# Editing a nanobody against a Microcella DUF2283 protein

The target was a DUF2283 domain-containing protein from Microcella sp.

Target sequence: MDIQFDPEADAAYISLRGNESTYSHMVALDPESAGGMFNFDFDTDGLLMGVEILGARLLLHPDVLSASGGSAVSSGL

Starting nanobody, numbered sequentially along the chain: QVQLQESGGGLVQAGGSLRLSCAASGRTDSIRYVGWFRQAPGTEREFVAAIIWSGGSTYYADSVKGRFTISIDKAKNTVYLQMNSLKPEDTAVYYCAASVRDSGGNVGYYWGQGTQVTVSS

In silico complex, binder last:
Amino acid sequence: MDIQFDPEADAAYISLRGNESTYSHMVALDPESAGGMFNFDFDTDGLLMGVEILGARLLLHPDVLSASGGSAVSSGL
Amino acid sequence: QVQLQESGGGLVQAGGSLRLSCAASGRTDSIRYVGWFRQAPGTEREFVAAIIWSGGSTYYADSVKGRFTISIDKAKNTVYLQMNSLKPEDTAVYYCAASVRDSGGNVGYYWGQGTQVTVSS
Repeated sequence: MDIQFDPEADAAYISLRGNESTYSHMVALDPESAGGMFNFDFDTDGLLMGVEILGARLLLHPDVLSASGGSAVSSGL
Repeated sequence: QVQLQESGGGLVQAGGSLRLSCAASGRTDSIRYVGWFRQAPGTEREFVAAIIWSGGSTYYADSVKGRFTISIDKAKNTVYLQMNSLKPEDTAVYYCAASVRDSGGNVGYYWGQGTQVTVSS
């Protein structure tokens, strides 16, 4: 499991897949109910393979973003 | 891979309207959603609106709710941002971005080059 953060898109991706998972489809939560945009990716076996979070700086602790596998930038902290 | 082209920017007086277009080409069947972002000089890029490619669900930043409408024409692979009741604070370069799952199974983001919107008082 790893987290990648794209600071330009303010989007984080939590990967829950192995290397052989094959993407099937995405299910999005209602953004008003969730307080943000959460997209759930499922593989062809129906297993959850990832979670995308738009607005990641508002929804994830800064320590999580700075510890991500990507090159997260801890500006202003 | 996906290519995005914005158009429709320009100069408009406060209270006016513009419609931006984001035309997608390439592997558009891989698009998960398209979002609009904007950046004024000296500021960070700011989320504006997004639309889910398959289901058409939309999400808006609070600053534009009620004034901007995002929509999609899948037959043309084009996402629109209808901007009404424009304010000088809406002045920025507007970018569209697509969230795409690549052939290796990774999620990536493809960006257009931007279109300038200038709102004069």

Every structure and binding outcome described here was computed rather than measured.

## 1. Y33R/N106E

Y33R/N106E was predicted to bind worse than the starting design, which remained the reference. Binder Tyr33, in CDR1, had rested against target Met37 and hydrogen-bonded to target Glu52, while Asn106, in CDR3, had hydrogen-bonded to target Arg17. The mutant could not be placed reliably, so neither edit could be singled out.

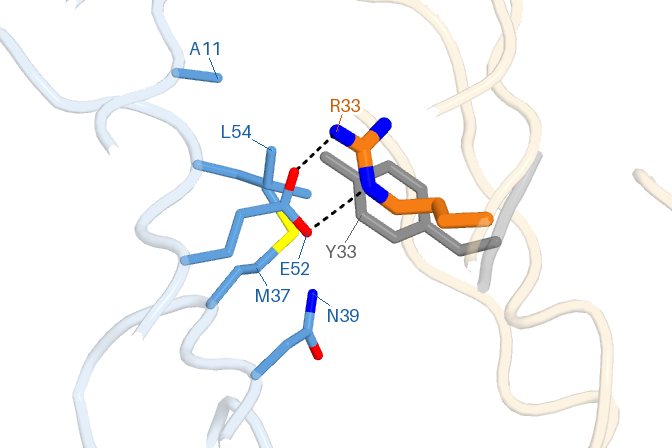
Y33R near target Met37, Glu52 and Leu54, with the old side chain gray, the new one orange and target residues blue. The close-ups each come from a single predicted structure, whose polar contacts are dashed; a bond that most other predictions lack is treated as absent in the text.

## 2. S99D/V107H

S99D/V107H, both in CDR3, gave a predicted loss. Binder Ser99 had hydrogen-bonded to target Glu52, and binder Val107 had leaned on target Tyr13. No trustworthy pose emerged, leaving repulsion between the new aspartate and that glutamate a conjecture.

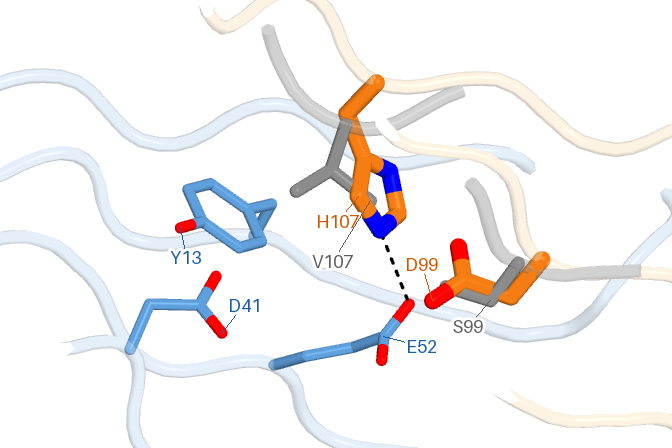
S99D and V107H with target Tyr13, Asp41 and Glu52.

## 3. Y33W

Y33W produced a large predicted gain and became the reference. Binder Trp33 kept the tyrosine's contacts with target Met37 and Glu52, including the hydrogen bond, and also reached target Leu54. The larger indole probably covered more hydrophobic surface while still offering the carboxylate a donor.

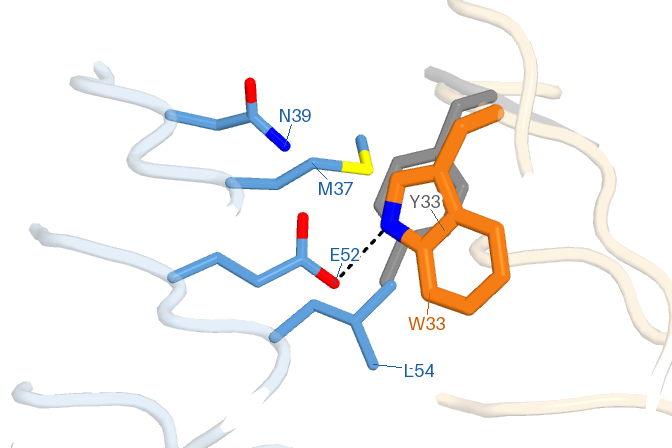
Y33W beside target Met37, Glu52 and Leu54.

## 4. Y109D

Y109D was far inferior by the score. In CDR3, Tyr109 had lain against target Asp6, Ala9 and Ala11 and hydrogen-bonded to target Glu52. Aspartate surrendered these contacts and put negative charge near both acids, probably adding repulsion to lost packing.

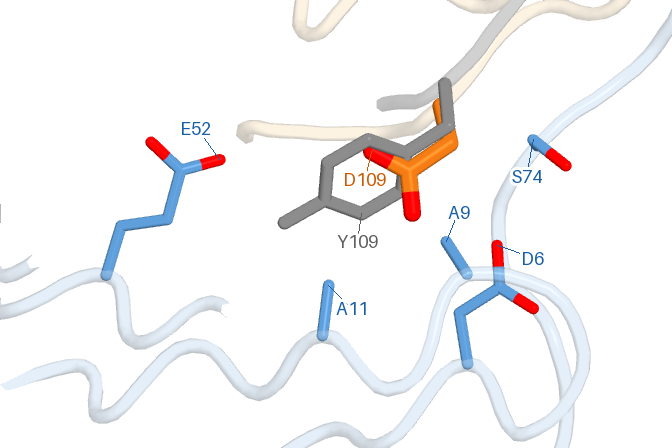
Y109D among target Asp6, Ala9, Ala11 and Glu52.

## 5. N106E/Y109E

N106E/Y109E was predicted to bind worse. Binder Glu106 formed a salt bridge with target Arg17, which the asparagine had only grazed in this reference. Binder Glu109 still touched target Ala9 but sat near target Asp6 and Glu52, without the tyrosine's hydrogen bond. That cost apparently outweighed any benefit from the bridge.

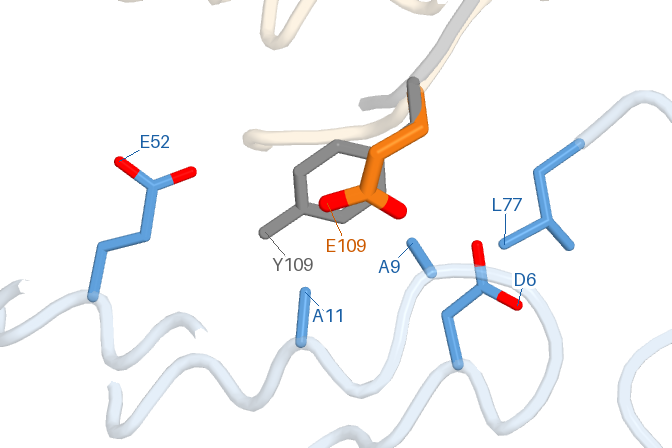
Y109E with target Asp6, Ala9 and Glu52.

## 6. I52L/N106Y

I52L/N106Y was superior by the score, and both edits were carried forward. In CDR2, Leu52 kept the isoleucine's contacts with target Ala28 and Met37 but lost target Met26. Binder Tyr106, like the asparagine, hardly reached target Arg17. The contacts explained neither the gain nor which edit supplied it.

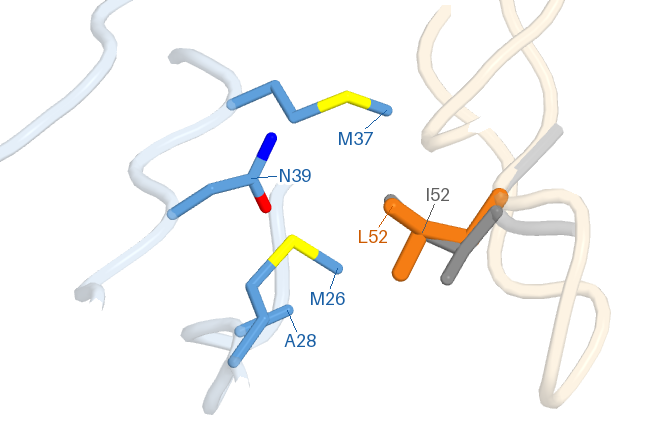
I52L beside target Met26, Ala28 and Met37.

## 7. W33Y/Y109I

W33Y/Y109I brought a large predicted loss. Binder Tyr33 retained the tryptophan's partners, but binder Ile109 touched only target Ala9 and could not hydrogen-bond to target Glu52. New CDR3 contacts appeared, while the salt bridge from binder Arg101 to target Asp41 disappeared. Both edits plausibly contributed, since one reversed an earlier gain and the other removed a well-connected ring.

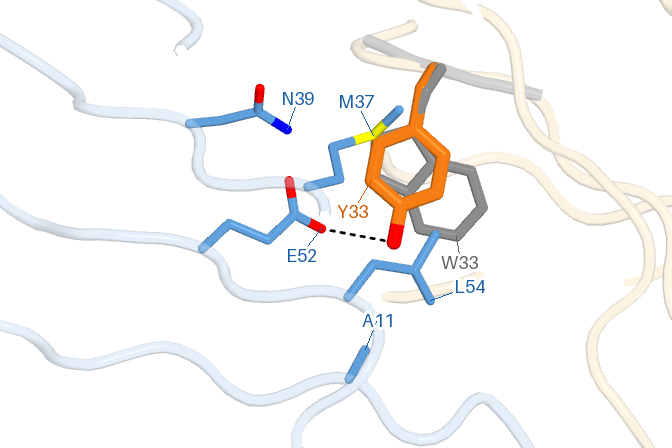
W33Y near target Met37, Glu52 and Leu54.

## 8. R32Y/Y59K

R32Y/Y59K was predicted to bind far worse. In CDR1, Tyr32 still met target Met26 but lacked the arginine's salt bridges to target Asp41 and Glu52. In CDR2, Tyr59 had covered target Pro31, Gly35, Gly36 and Met37 and hydrogen-bonded to the Gly35 backbone; lysine kept only the Gly36 contact. Lost charge pairing, lost packing or both could have been responsible.

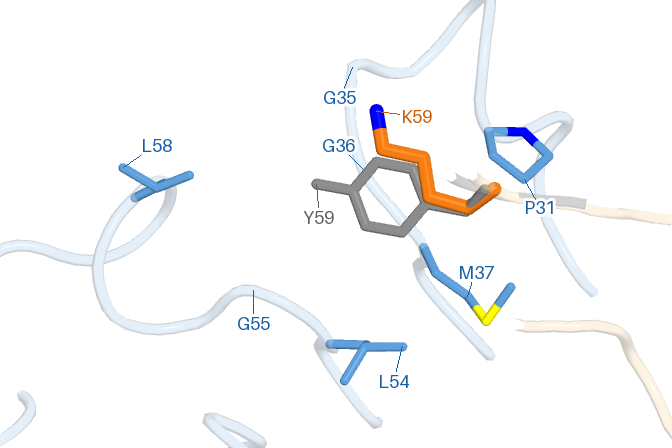
Y59K with target Pro31, Gly35, Gly36 and Met37.

## 9. R101Y

R101Y was far inferior by the score. Both side chains at this CDR3 position rested on target Tyr23, but tyrosine could not form the salt bridge to target Asp41. That pairing seemed to matter more than removing a like charge near target Arg17, although binder Tyr59 also lost its hold on target Gly35.

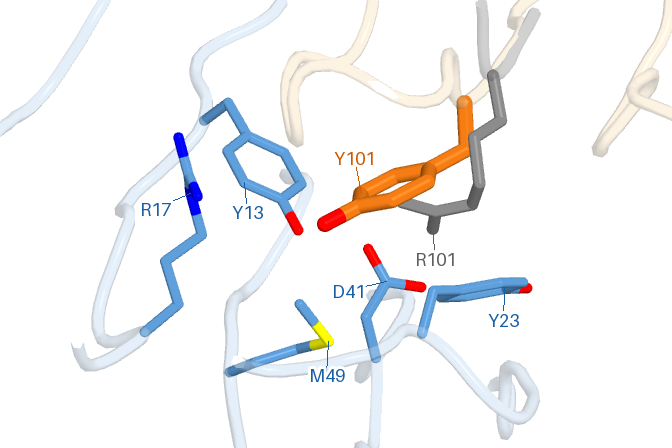
R101Y among target Arg17, Tyr23 and Asp41.

## 10. Y59R

Y59R gave a predicted loss. Binder Arg59 retained target Gly36 and Met37 but gave up target Pro31 and Gly35, including the backbone hydrogen bond. A flexible, charged side chain probably suited this largely nonpolar patch less well than the ring.

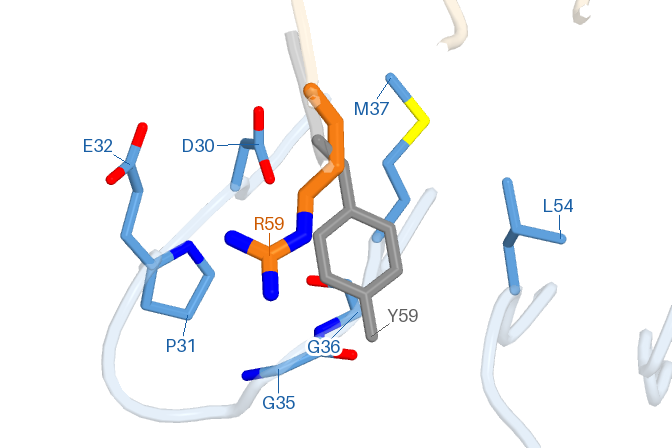
Y59R beside target Pro31, Gly35, Gly36 and Met37.

## 11. Y109E

Y109E alone was predicted to bind far worse. Binder Glu109 lost the tyrosine's hydrogen bond and lay against target Ala11, Leu54 and the like-charged Glu52. The nanobody shifted, and its framework residues Phe37 and Phe47 changed partners. Together with mutants 4 and 5, this suggested that an acid was poorly tolerated here.

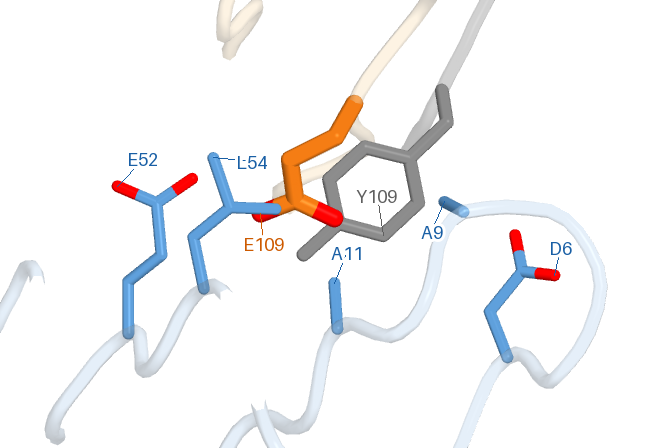
Y109E near target Ala11, Glu52 and Leu54.

## 12. G105S

G105S left predicted binding about unchanged and was not kept. In CDR3, Gly105 had only brushed target Arg17, whereas serine hydrogen-bonded to the backbone of target Gly18 and, through its own backbone, to target Asn19. These bonds may merely have replaced bonds to water.

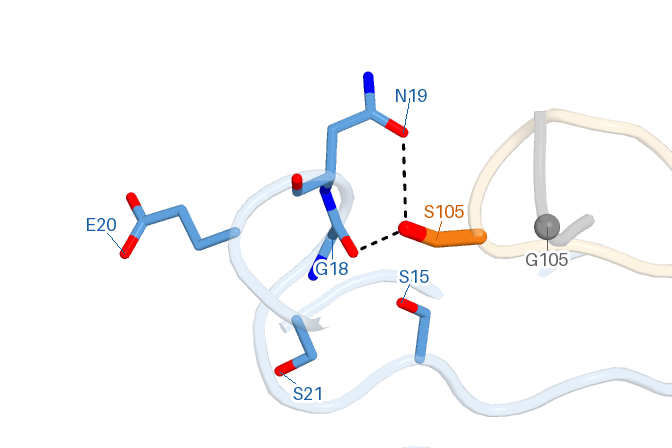
G105S near target Gly18 and Asn19, with the old binder laid onto the new pose.

## 13. Y59L/Y110V

Y59L/Y110V yielded a predicted gain and became the reference. Binder Leu59 lost the tyrosine's hydrogen bond to target Gly35 but stayed against target Pro31, Gly36 and Met37, suggesting that nonpolar coverage sufficed. Position 110, in CDR3, made no persistent target contact before or after. An indirect effect remained possible, so neither edit earned sole credit.

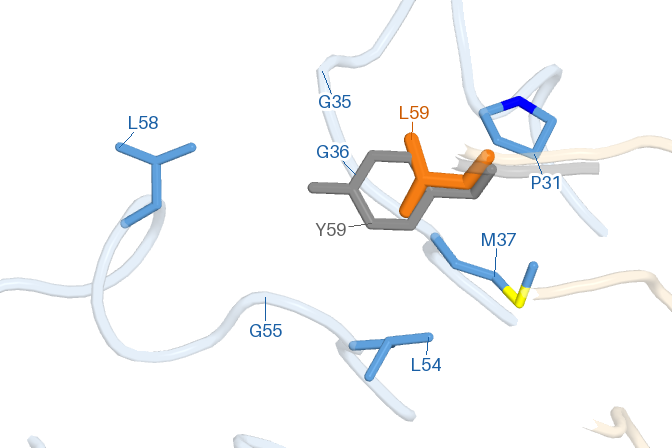
Y59L with target Pro31, Gly35, Gly36 and Met37.

## 14. L59P/S99T

L59P/S99T was far inferior by the score. Binder Pro59 lost target Gly36, while binder Thr99 kept the serine's hydrogen bond to target Glu52 and added packing there. Binder Arg32 also left target Met26. These modest changes hardly explained so large a loss; proline may have strained the backbone, or threonine crowded its neighbours.

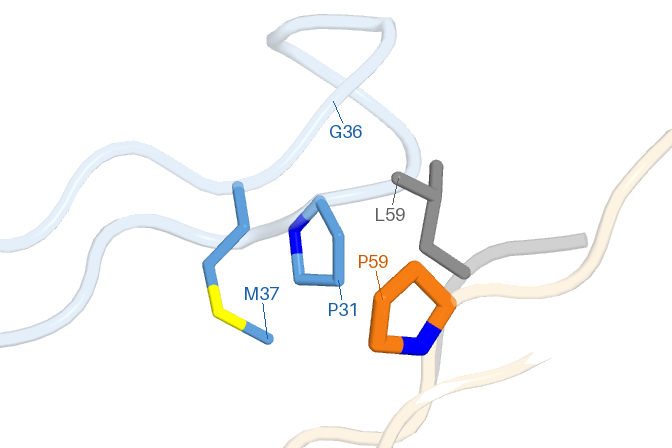
L59P beside target Pro31, Gly36 and Met37.

## 15. V107R

V107R was predicted to bind worse. Binder Val107 had sat against target Tyr13, but arginine found no lasting partner. Although binder Tyr106 picked up contact with that ring, a compact nonpolar side chain seemed better suited to position 107.

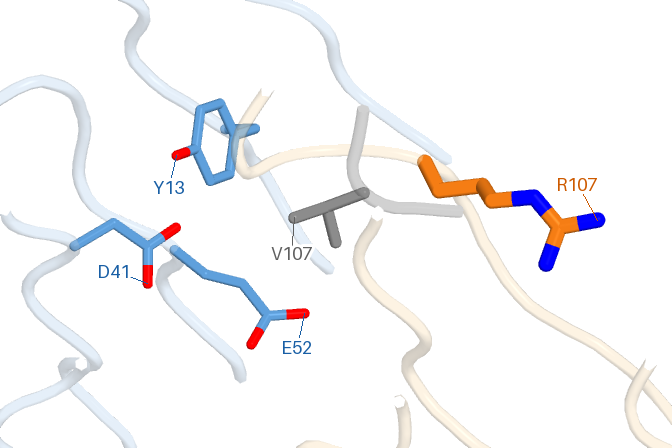
V107R near target Tyr13, Asp41 and Glu52.

## 16. L52R/L59I

L52R/L59I resulted in a predicted loss. Binder Arg52 kept the leucine's contacts, reached target Pro31, and hydrogen-bonded to target Asn39 and the backbones of target Leu29 and Phe38. However, binder Ile59 lost target Met37, and binder Arg32 lost target Met26. The new bonds may not have repaid the lost packing or the cost of stripping water from arginine.

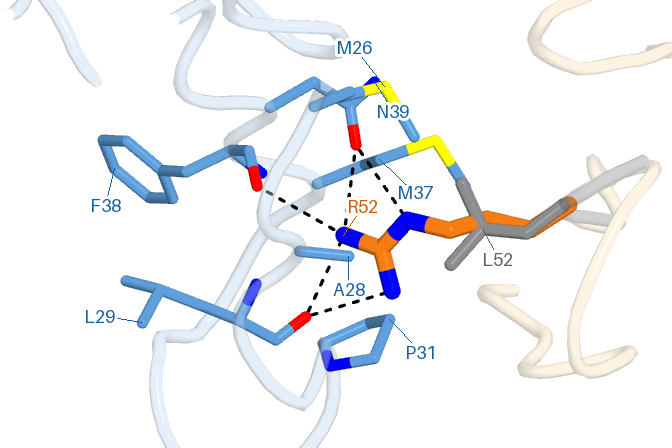
L52R among target Leu29, Pro31, Phe38 and Asn39.

## 17. S57Q/L59P

S57Q/L59P was inferior by the score. In CDR2, Gln57 touched target Pro31 as serine had, while binder Pro59 again lost target Gly36. Proline was the likelier cause, given mutant 14, but it was never tested alone.

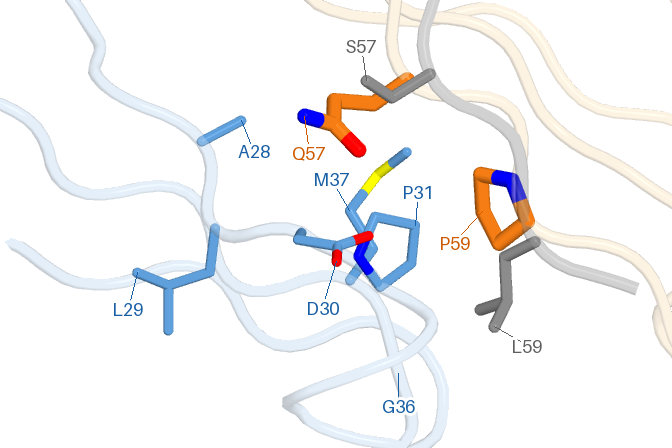
S57Q and L59P with target Pro31, Gly36 and Met37.

## The resulting design

The best design was mutant 13, carrying Y33W/I52L/Y59L/N106Y/Y110V. It was predicted to bind far better than the start, with a confidently modelled interface.

Final sequence: QVQLQESGGGLVQAGGSLRLSCAASGRTDSIRWVGWFRQAPGTEREFVAAILWSGGSTLYADSVKGRFTISIDKAKNTVYLQMNSLKPEDTAVYYCAASVRDSGGYVGYVWGQGTQVTVSS

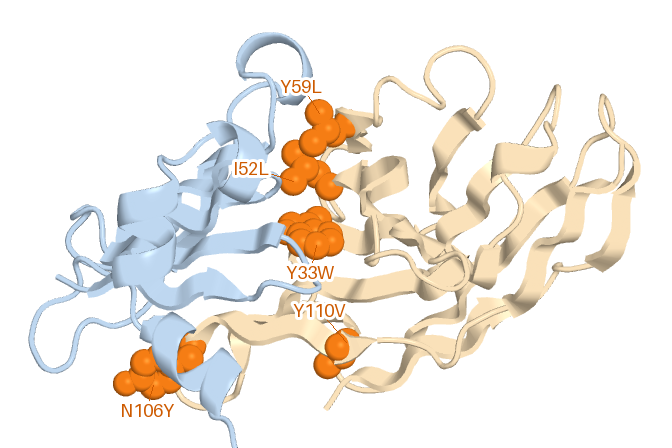
The final complex, with the target pale blue, the binder pale orange and side chains that differ from the start as orange spheres.

## What this target wants from a binder

The predictions favored hydrogen-bond donors around target Glu52, supplied by binder Trp33, Ser99 and Tyr109. Tryptophan at 33, which also covered target Met37 and Leu54, was the only gain traced to a single edit. Every mutant replacing binder Tyr109 fared worse.

Arginine was favored at binder position 101 and, on evidence from a paired edit, at 32. In the final model, binder Arg32 bridged target Asp41 and Glu52, whereas binder Arg101 retained only its packing against target Tyr23, so its value may extend beyond charge pairing.

Elsewhere, the preferred design used compact nonpolar side chains: binder Leu52 and Leu59 around target Met37, and binder Val107 on target Tyr13. The framework aromatics Phe37, Phe47 and Trp111 added packing but were never varied.

The predictions argued against acids near target Asp6 and Glu52, positive charge at binder positions 59 and 107, and, less certainly, proline at 59. Extra hydrogen bonds or salt bridges did not by themselves ensure a predicted gain.